Interviewer: The site on this bacterial cytidyltransferase-like domain-containing protein mixes exposed leucines and a methionine with acidic and basic side chains. How does an antibody Fv cover the greasy parts while satisfying the charges beside them?

The target sequence is: MRTVFTNGCFEILHAGHIALLREAARRGHRLVVGLNSDESVLLLKGVGHPLQPVEARKFALESIRYVDEVVVFDEMRVTRLLLELRPNVWVKGGDYTPETLNKSEVAAAKQVGAEIVIVPKVFNVHTSDIMHKLMLTV

The starting Fv, numbered sequentially along each chain, is: VH: EVQLQQSGADLVKPGASVKLSCTASGFSLGLHYVHWVKQRPEQGLEWIGRILHILGTAKYDPKFQGKATITTDTSSNTAYLQLSSLTSEDTAVYYCASANVEYDYAMNYWGQGTSVTVSS VL: DIQMTQSPASLSASVGETVTITCRASGNIAFELAWYQQKQGKSPQLLVYSGDDLEDGVPSRFSGSGSGTQYSLKINSLQPEDFGSYYCQHYFGYPPTFGGGTKLEIK

Predicted starting complex, target first:
Amino acid sequence: MRTVFTNGCFEILHAGHIALLREAARRGHRLVVGLNSDESVLLLKGVGHPLQPVEARKFALESIRYVDEVVVFDEMRVTRLLLELRPNVWVKGGDYTPETLNKSEVAAAKQVGAEIVIVPKVFNVHTSDIMHKLMLTV
Amino acid sequence: EVQLQQSGADLVKPGASVKLSCTASGFSLGLHYVHWVKQRPEQGLEWIGRILHILGTAKYDPKFQGKATITTDTSSNTAYLQLSSLTSEDTAVYYCASANVEYDYAMNYWGQGTSVTVSS
Amino acid sequence: DIQMTQSPASLSASVGETVTITCRASGNIAFELAWYQQKQGKSPQLLVYSGDDLEDGVPSRFSGSGSGTQYSLKINSLQPEDFGSYYCQHYFGYPPTFGGGTKLEIK
């Protein structure tokens, strides 16, 4: 049984997120998604975030056919989840490079023997771009 | 100048309560955690708890549950530590320290410390 | 809870010597470790975060190292201002605990 893990804020689900989740699910038998809590998102992105509460973000993720489980976390990063879940694959989105990955998360992934996979972007879509375009239509 | 300024020394009686303050100047506590740390005479550092200033949510070491209460006042850029039911074991210097993402949430700014003495 | 075991508890050294202080965690803390210096009568000051990153303004003679459960602070070519107490602390999860401290004294 191969478990795949990916994580993010998922503030407004869009095609880029769905493409990432599909590619992550393809790399194993079970996809677990780590979801930043409201406090965690606030610390990462600042005032005004999250754009949706964790309950709504979790509900949306659980409705995606590729997602088998969603685990909410309060930390700034998934180091603890990586050590506890011991996934076979840790998938990151294409905005990351090996050099921009967090040292603590990489060490955890290596310790549990997780393969680190950076998935190329299929759709160039970001939540911030969507928000900007919405402001222009008002 | 970035600074955490703590309230002055207290001499208190057993069974009383004390409330210590920690005010930031030169920066906003906003998205900072404010930690409280205890140091008994000639002893090491002991983590009491922390509060996320903007949300007012606090967490504590289990052994300080019921002893310590950490609060914040965003309008005054100040965090507080209240210690209740004081005993001689509470005689210590109490430090506040702030942490944010800049230093990986390590405690990078420290107050000067507040001495609390519980006398019988 | 993760406990930190710091050694040695005290250390005597001369100006110009190199010393190493060690912390062992009871579980993997994956670089989420800081080192603090506390001079006599002063508040602690951050030296190292993330296991091996120096805070701004800390002299390069200080260095952190380690991984997993074992971490070290090395001070090259000790200066008079380096004497005092040193503490490690993990911030991996909850609660973040301190090591017992190392008192560094002039020989």
């Amino acid at each position: 049984m191969r478990t795949v893990f990916t994580n993010g804020c998922f503030e407004i689900l869009h095609a880029g997120h769905i493409a990432l989740l599909r590619e992550a699910a393809r790399r194993g038998h079970r996809l677990v998604v780590g979801l930043n809590s409201d406090e965690s998102v606030l610390l990462l992105k600042g005032v005004g975030h999250p754009l949706q509460p964790v309950e709504a973000r979790k509900f949306a993720l659980e409705s995606i056919r590729y997602v088998d489980e969603v685990v909410v976390f309060d930390e700034m990063r998934v180091t603890r989840l990586l050590l506890e879940l011991r996934p076979n694959v840790w998938v990151k989105g294409g905005d990351y490079t090996p050099e921009t990955l967090n040292k603590s998360e990489v060490a955890a992934a290596k310790q549990v023997g997780a393969e680190i996979v950076i998935v190329p972007k299929v759709f160039n879509v970001h939540t911030s771009d969507i928000m900007h375009k919405l402001m222009l239509t008002v | 100048e970035v600074q955490l300024q703590q309230s002055g020394a207290d001499l208190v009686k057993p069974g009383a309560s004390v409330k210590l303050s920690c005010t930031a100047s030169g920066f906003s506590l906003g998205l900072h955690y404010v930690h409280w740390v205890k140091q008994r005479p000639e002893q090491g550092l002991e983590w009491i708890g922390r509060i996320l200033h903007i949300l007012g949510t606090a967490k504590y070491d289990p052994k300080f549950q019921g002893k310590a209460t950490i609060t914040t006042d965003t309008s005054s850029n100040t965090a507080y530590l209240q210690l209740s039911s004081l005993t001689s074991e509470d005689t210590a210097v109490y430090y506040c320290a702030s942490a944010n993402v800049e230093y990986d949430y390590a405690m990078n700014y420290w107050g000067q410390g507040t001495s609390v003495t519980v006398s019988s | 809870d993760i406990q930190m075991t710091q050694s040695p508890a005290s250390l005597s050294a001369s100006v110009g010597e190199t010393v190493t202080i060690t912390c062992r965690a009871s579980g993997n803390i994956a670089f989420e470790l800081a080192w603090y210096q506390q001079k006599q009568g002063k508040s602690p000051q951050l030296l190292v975060y993330s296991g091996d990153d120096l805070e701004d303004g800390v002299p390069s003679r200080f260095s952190g190292s380690g991984s997993g459960t074992q971490y070290s602070l090395k001070i090259n070519s000790l200066q008079p201002e380096d004497f005092g107490s040193y503490y490690c602390q993990h911030y991996f999860g909850y609660p973040p605990t301190f090591g017992g401290g190392t008192k560094l004294e002039i020989k």

Designer: Initially, VH meets the target's E39, L42 and L43 on a helix, and M76 and R77 in a loop. VL reaches R77 too, along with helical residues from T79 to L83 and K103 to Q111. Every structure and binding effect here comes from computational prediction, not measurement.

Interviewer: Suppose I say that VH Y33R in CDR-H1, VH T57P in CDR-H2 and VL E32V in CDR-L1 together impair recognition. True?

Designer: True, predicted recognition is severely impaired. VH Y33 originally hydrogen-bonds to the target's E39 and rests against L43, while VH T57 grazes E39. VL E32 forms a salt bridge with R77 and hydrogen bonds with T79 and S104. The candidate has no reliable bound arrangement, so I cannot single out a substitution. The starting sequence remains the working design.

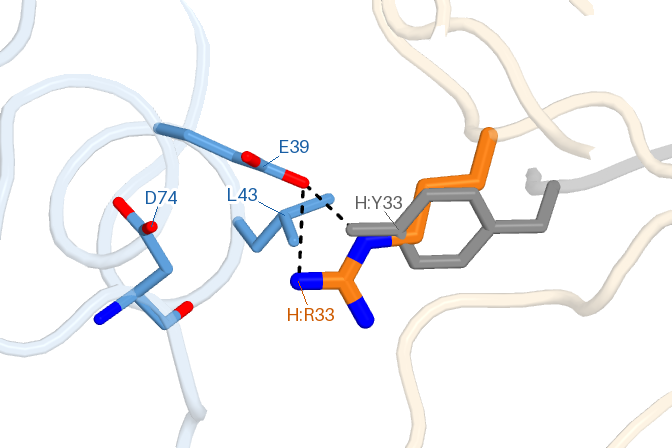
VH Y33R near target E39, L43 and D74, with the old side chain gray, the new one orange and target residues blue. The close-ups each come from a single predicted structure, whose polar contacts are dashed; the text counts only contacts that most of the models share.

Interviewer: Does binding rise after VH A58T, in CDR-H2?

Designer: Yes, predicted binding rises, and this becomes the working design. Neither alanine nor threonine keeps steady contact with the target. However, VH R50 gains a salt bridge and VH T57 a hydrogen bond, both to the target's E39. The branched threonine may position the loop better around that carboxylate.

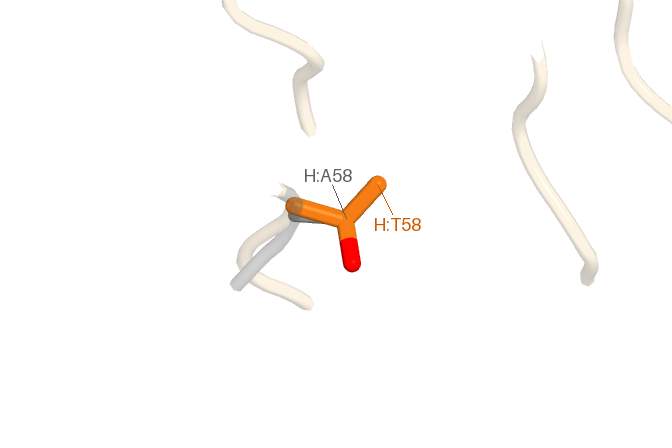
VH A58T, with no target residue close enough to be drawn.

Interviewer: True or false: VL F31L, in CDR-L1, changes binding very little.

Designer: True, as modelled. Phenylalanine lies against the target's K103 and A107, while leucine keeps only K103, and VL E32 recovers a hydrogen bond to T79. A smaller hydrophobic group seems adequate, but the working design keeps phenylalanine.

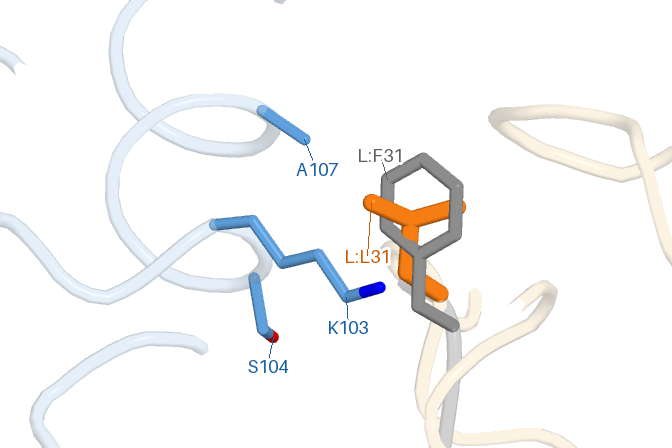
VL F31L beside target K103, S104 and A107.

Interviewer: Does VL E32M lose or gain affinity?

Designer: It loses predicted affinity and is dropped. Glutamate pairs with the target's R77, whereas neutral methionine merely brushes S104. The likely cost is giving up a charge pair with little contact in return.

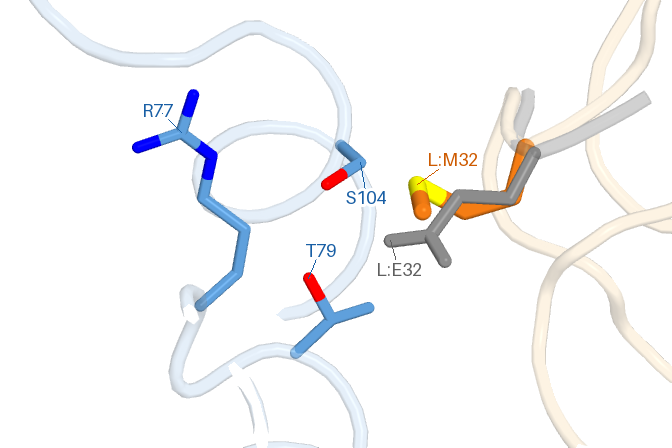
VL E32M among target R77, T79 and S104.

Interviewer: True or false: VL F92L, in CDR-L3, strengthens binding.

Designer: True, computed binding improves, so leucine joins the working design. Both side chains nestle against the target's T79, R80 and L83. Elsewhere, VH K59 gains a salt bridge to D74, VL A30 meets A108, and VL E32 hydrogen-bonds to T79. Perhaps the smaller leucine lets the whole Fv settle more comfortably.

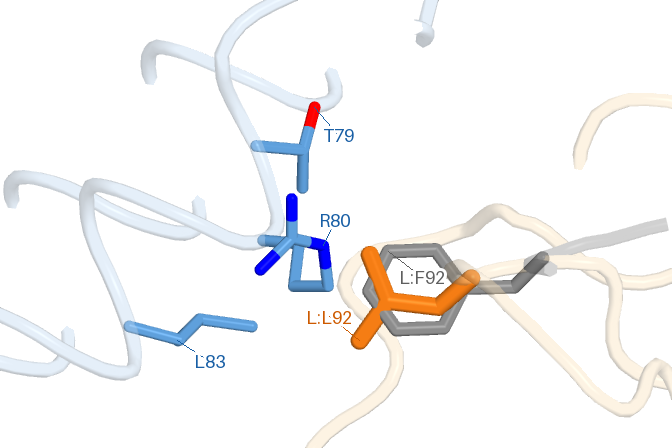
VL F92L against target T79, R80 and L83.

Interviewer: Is VH L52F in CDR-H2, with VH V101K and Y105L in CDR-H3, an upgrade or a downgrade?

Designer: A predicted upgrade, and all three enter the working design. VH F52 retains leucine's contacts with the target's E39 and L43 and adds L42, which VH I54 now also touches. VH K101 trades valine's contact with M76 for a hydrogen bond to the L44 backbone. VH L105 covers L43 and M76 as tyrosine did. Broader coverage of the leucines and the new hydrogen bond could both help, but their effects are not separated.

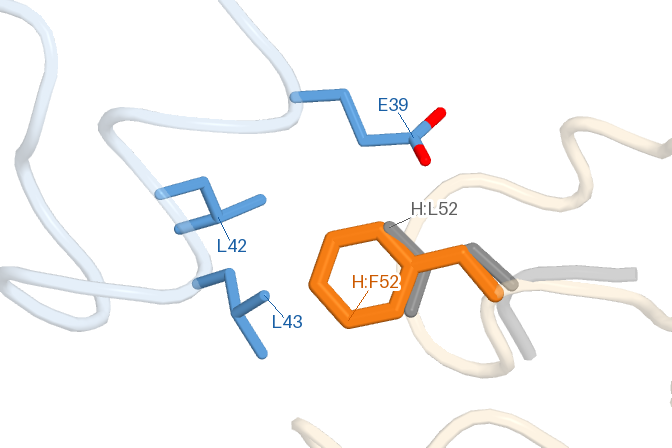
VH L52F beside target E39, L42 and L43.

Interviewer: My claim is that VH Y33V impairs recognition. Is that true?

Designer: Not true; modelled recognition stays steady. Tyrosine hydrogen-bonds to the target's E39 and leans on E39 and L43, while valine makes no lasting contact. VL L92 regains a contact with L83. Other CDR-H2 residues already engaging E39 may make the tyrosine dispensable, although the working design retains it.

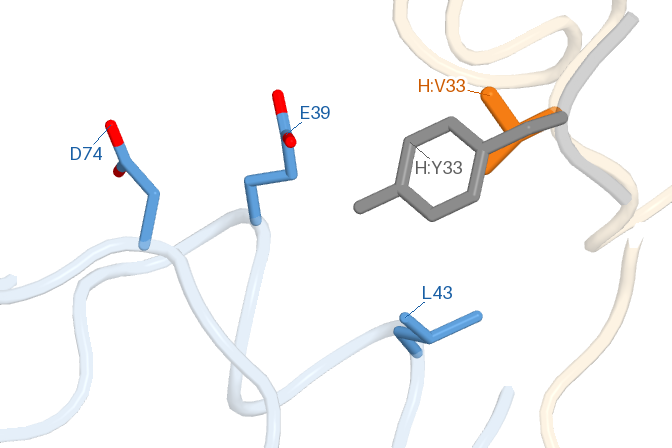
VH Y33V near target E39, L43 and D74.

Interviewer: Does binding rise with VH L31A in CDR-H1, VL A30G in CDR-L1 and VL S50H in CDR-L2?

Designer: No, it is predicted to fall sharply, and none is kept. VH L31 sits against the target's L42, but alanine only skims L42 and L43. VL G30 preserves the backbone hydrogen bond to S104 without alanine's packing. VL H50 keeps serine's backbone bond to K103 and adds a hydrogen bond to R77. Meanwhile, VH L105 loses L43 and M76, and VL N28 loses its packing against Q111. The added bond apparently cannot offset the thinner packing, though no single substitution can be blamed.

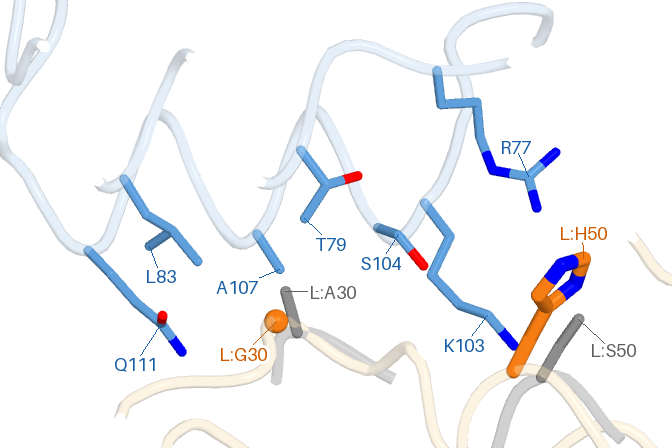
VL A30G and S50H, with target residues including R77, K103 and S104.

Interviewer: True or false: VH S28T and G30I in CDR-H1, plus VH D104E in CDR-H3, change binding very little.

Designer: True in the prediction, so the working design stands. VH position 28 has no steady contact either way, and VH I30 just grazes the target's V47, where glycine had no stable partner. VH E104 preserves aspartate's salt bridge to R77, but VL E32 loses its own.

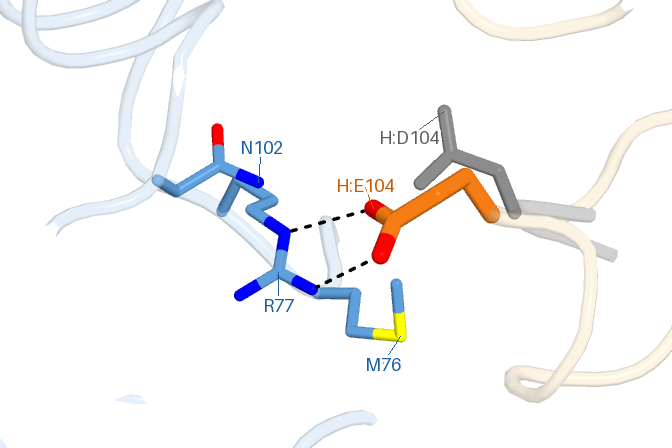
VH D104E near target M76, R77 and N102.

Interviewer: Does VH D104E alone lose or gain affinity?

Designer: Neither, by prediction, and aspartate stays. Again the salt bridge to the target's R77 survives while the one from VL E32 disappears. The longer acid may be competing for the same arginine.

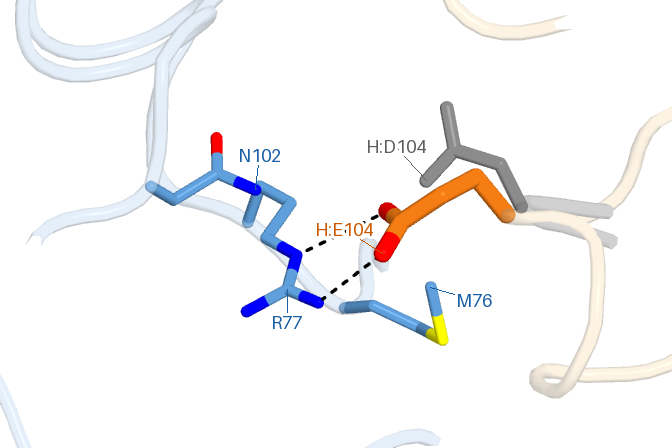
VH D104E on its own, with target M76, R77 and N102.

Interviewer: True or false: VL F31L strengthens binding in the current working design.

Designer: False; computed binding is essentially unchanged, and it is not adopted. This time leucine keeps both of phenylalanine's target partners, K103 and A107, although VH I54 loses L42 and VL A30 loses its packing against S104. The aromatic ring again looks optional.

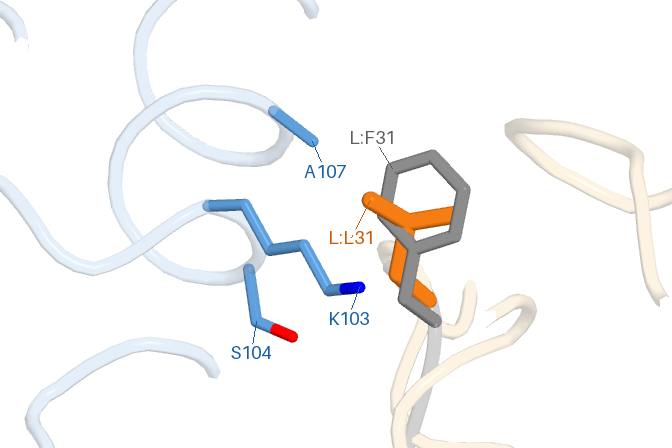
VL F31L alongside target K103, S104 and A107.

Interviewer: Is combining VH D104E with VL F31L and E32M an upgrade or a downgrade?

Designer: Neither; it is a predicted sideways move and is set aside. VH E104 still bridges to the target's R77 and adds packing against it and M76. VL L31 keeps K103 and A107. VL M32 gives up glutamate's bonds to R77 and T79 but still lies against T79 and S104. VH K101 gains L43 and VL L92 gains L83, while VH L105 loses L43 and M76 and VL A30 loses its bond to S104. These exchanges seem to cancel.

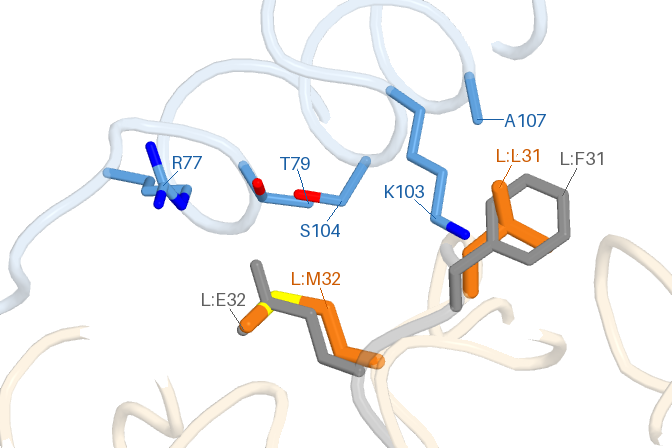
VL E32M and F31L, with target R77, T79, K103, S104 and A107.

Interviewer: Say I claim that VL E32M alone impairs recognition now. True?

Designer: Not true; predicted recognition holds steady, though the working design keeps glutamate. Methionine gives up the bonds to the target's R77 and T79, VH D104 also loses its R77 bridge, and VH L105 leaves L43 and M76. VH K101 and VL L92 pick up L43 and L83, respectively. Unlike in the earlier, weaker candidate, methionine here fits against T79 and S104. That may compensate, suggesting its cost depends on the surrounding interface.

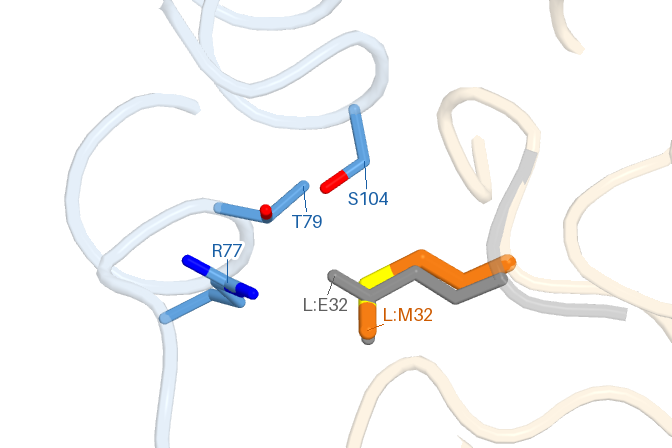
VL E32M on its own, near target R77, T79 and S104.

Interviewer: Does binding rise after VH I54V, in CDR-H2?

Designer: No, modelled binding stays flat, and isoleucine remains. Both branched side chains touch the target's L42, so the extra carbon seems to contribute little.

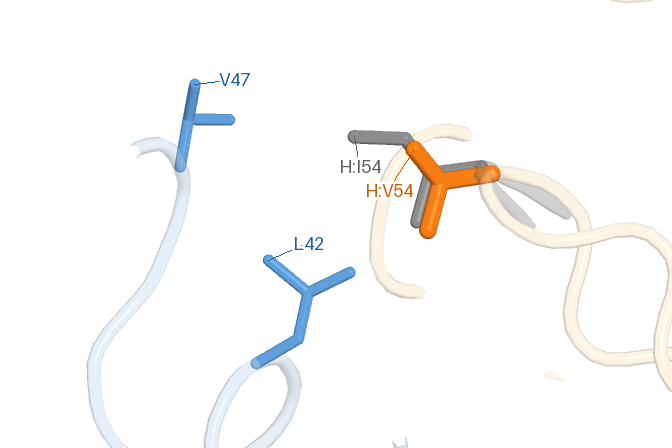
VH I54V near target L42 and V47.

Interviewer: True or false: VH F52W changes binding very little.

Designer: False; predicted binding deteriorates greatly, so phenylalanine stays. Tryptophan touches the same target residues, E39, L42 and L43. However, VH Y33 and R50 lose their bonds to E39, and VH L105 loses L43. I infer that a site accommodating leucine or phenylalanine is too tight for the larger indole, which displaces its neighbors.

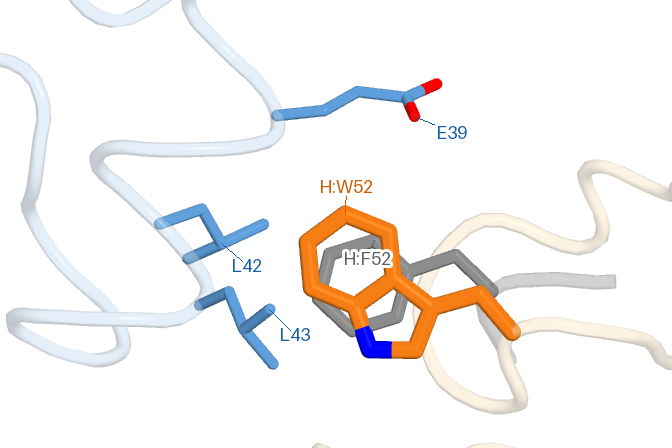
VH F52W against target E39, L42 and L43.

Interviewer: Does VL D53S, in CDR-L2, lose or gain affinity?

Designer: Neither gain nor loss is predicted, and it is not kept. Aspartate forms a salt bridge with the target's K103, which serine scarcely reaches. Neighboring VL D52 also pairs with that lysine and may suffice.

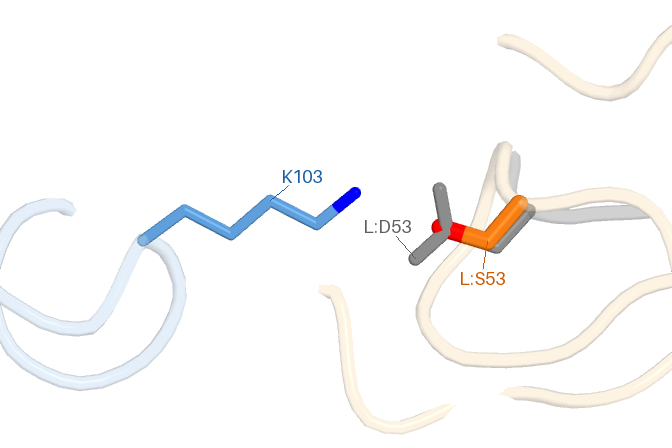
VL D53S beside target K103.

Interviewer: Which design comes out best overall?

Designer: The one carrying VH L52F, A58T, V101K and Y105L with VL F92L. Its modelled interface is confident, and its predicted binding is far better than at the start.

Its sequence is: VH: EVQLQQSGADLVKPGASVKLSCTASGFSLGLHYVHWVKQRPEQGLEWIGRIFHILGTTKYDPKFQGKATITTDTSSNTAYLQLSSLTSEDTAVYYCASANKEYDLAMNYWGQGTSVTVSS VL: DIQMTQSPASLSASVGETVTITCRASGNIAFELAWYQQKQGKSPQLLVYSGDDLEDGVPSRFSGSGSGTQYSLKINSLQPEDFGSYYCQHYLGYPPTFGGGTKLEIK

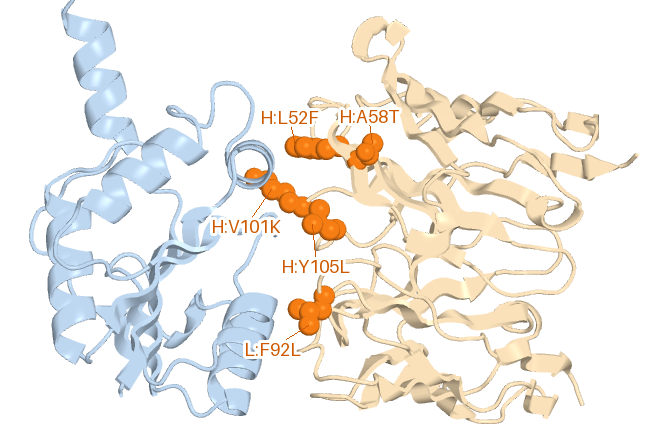
The whole final complex, with the target pale blue, the binder pale orange and side chains that differ from the start as orange spheres.

Interviewer: What does this target want from a binder?

Designer: The predictions favor hydrophobic cover for the target's L42, L43 and M76, supplied by VH L31, F52, I54, L55 and L105. They favor polar partners for its E39, from VH R50 and T57, apparently helped by VH T58. VH K59 meets D74, and VH K101 bonds to the L44 backbone.

Across the site, they favor leucine over phenylalanine at VL 92, against T79 and R80, and accept either at VL 31. Acids at VH 104 and VL 32 suit the target's R77, and those at VL 52 and 53 suit K103, although not every charge pair appears essential.

They argue against tryptophan at VH 52, against either three-substitution set that sharply weakens predicted binding, and against removing the VL 32 acid unless its replacement packs well.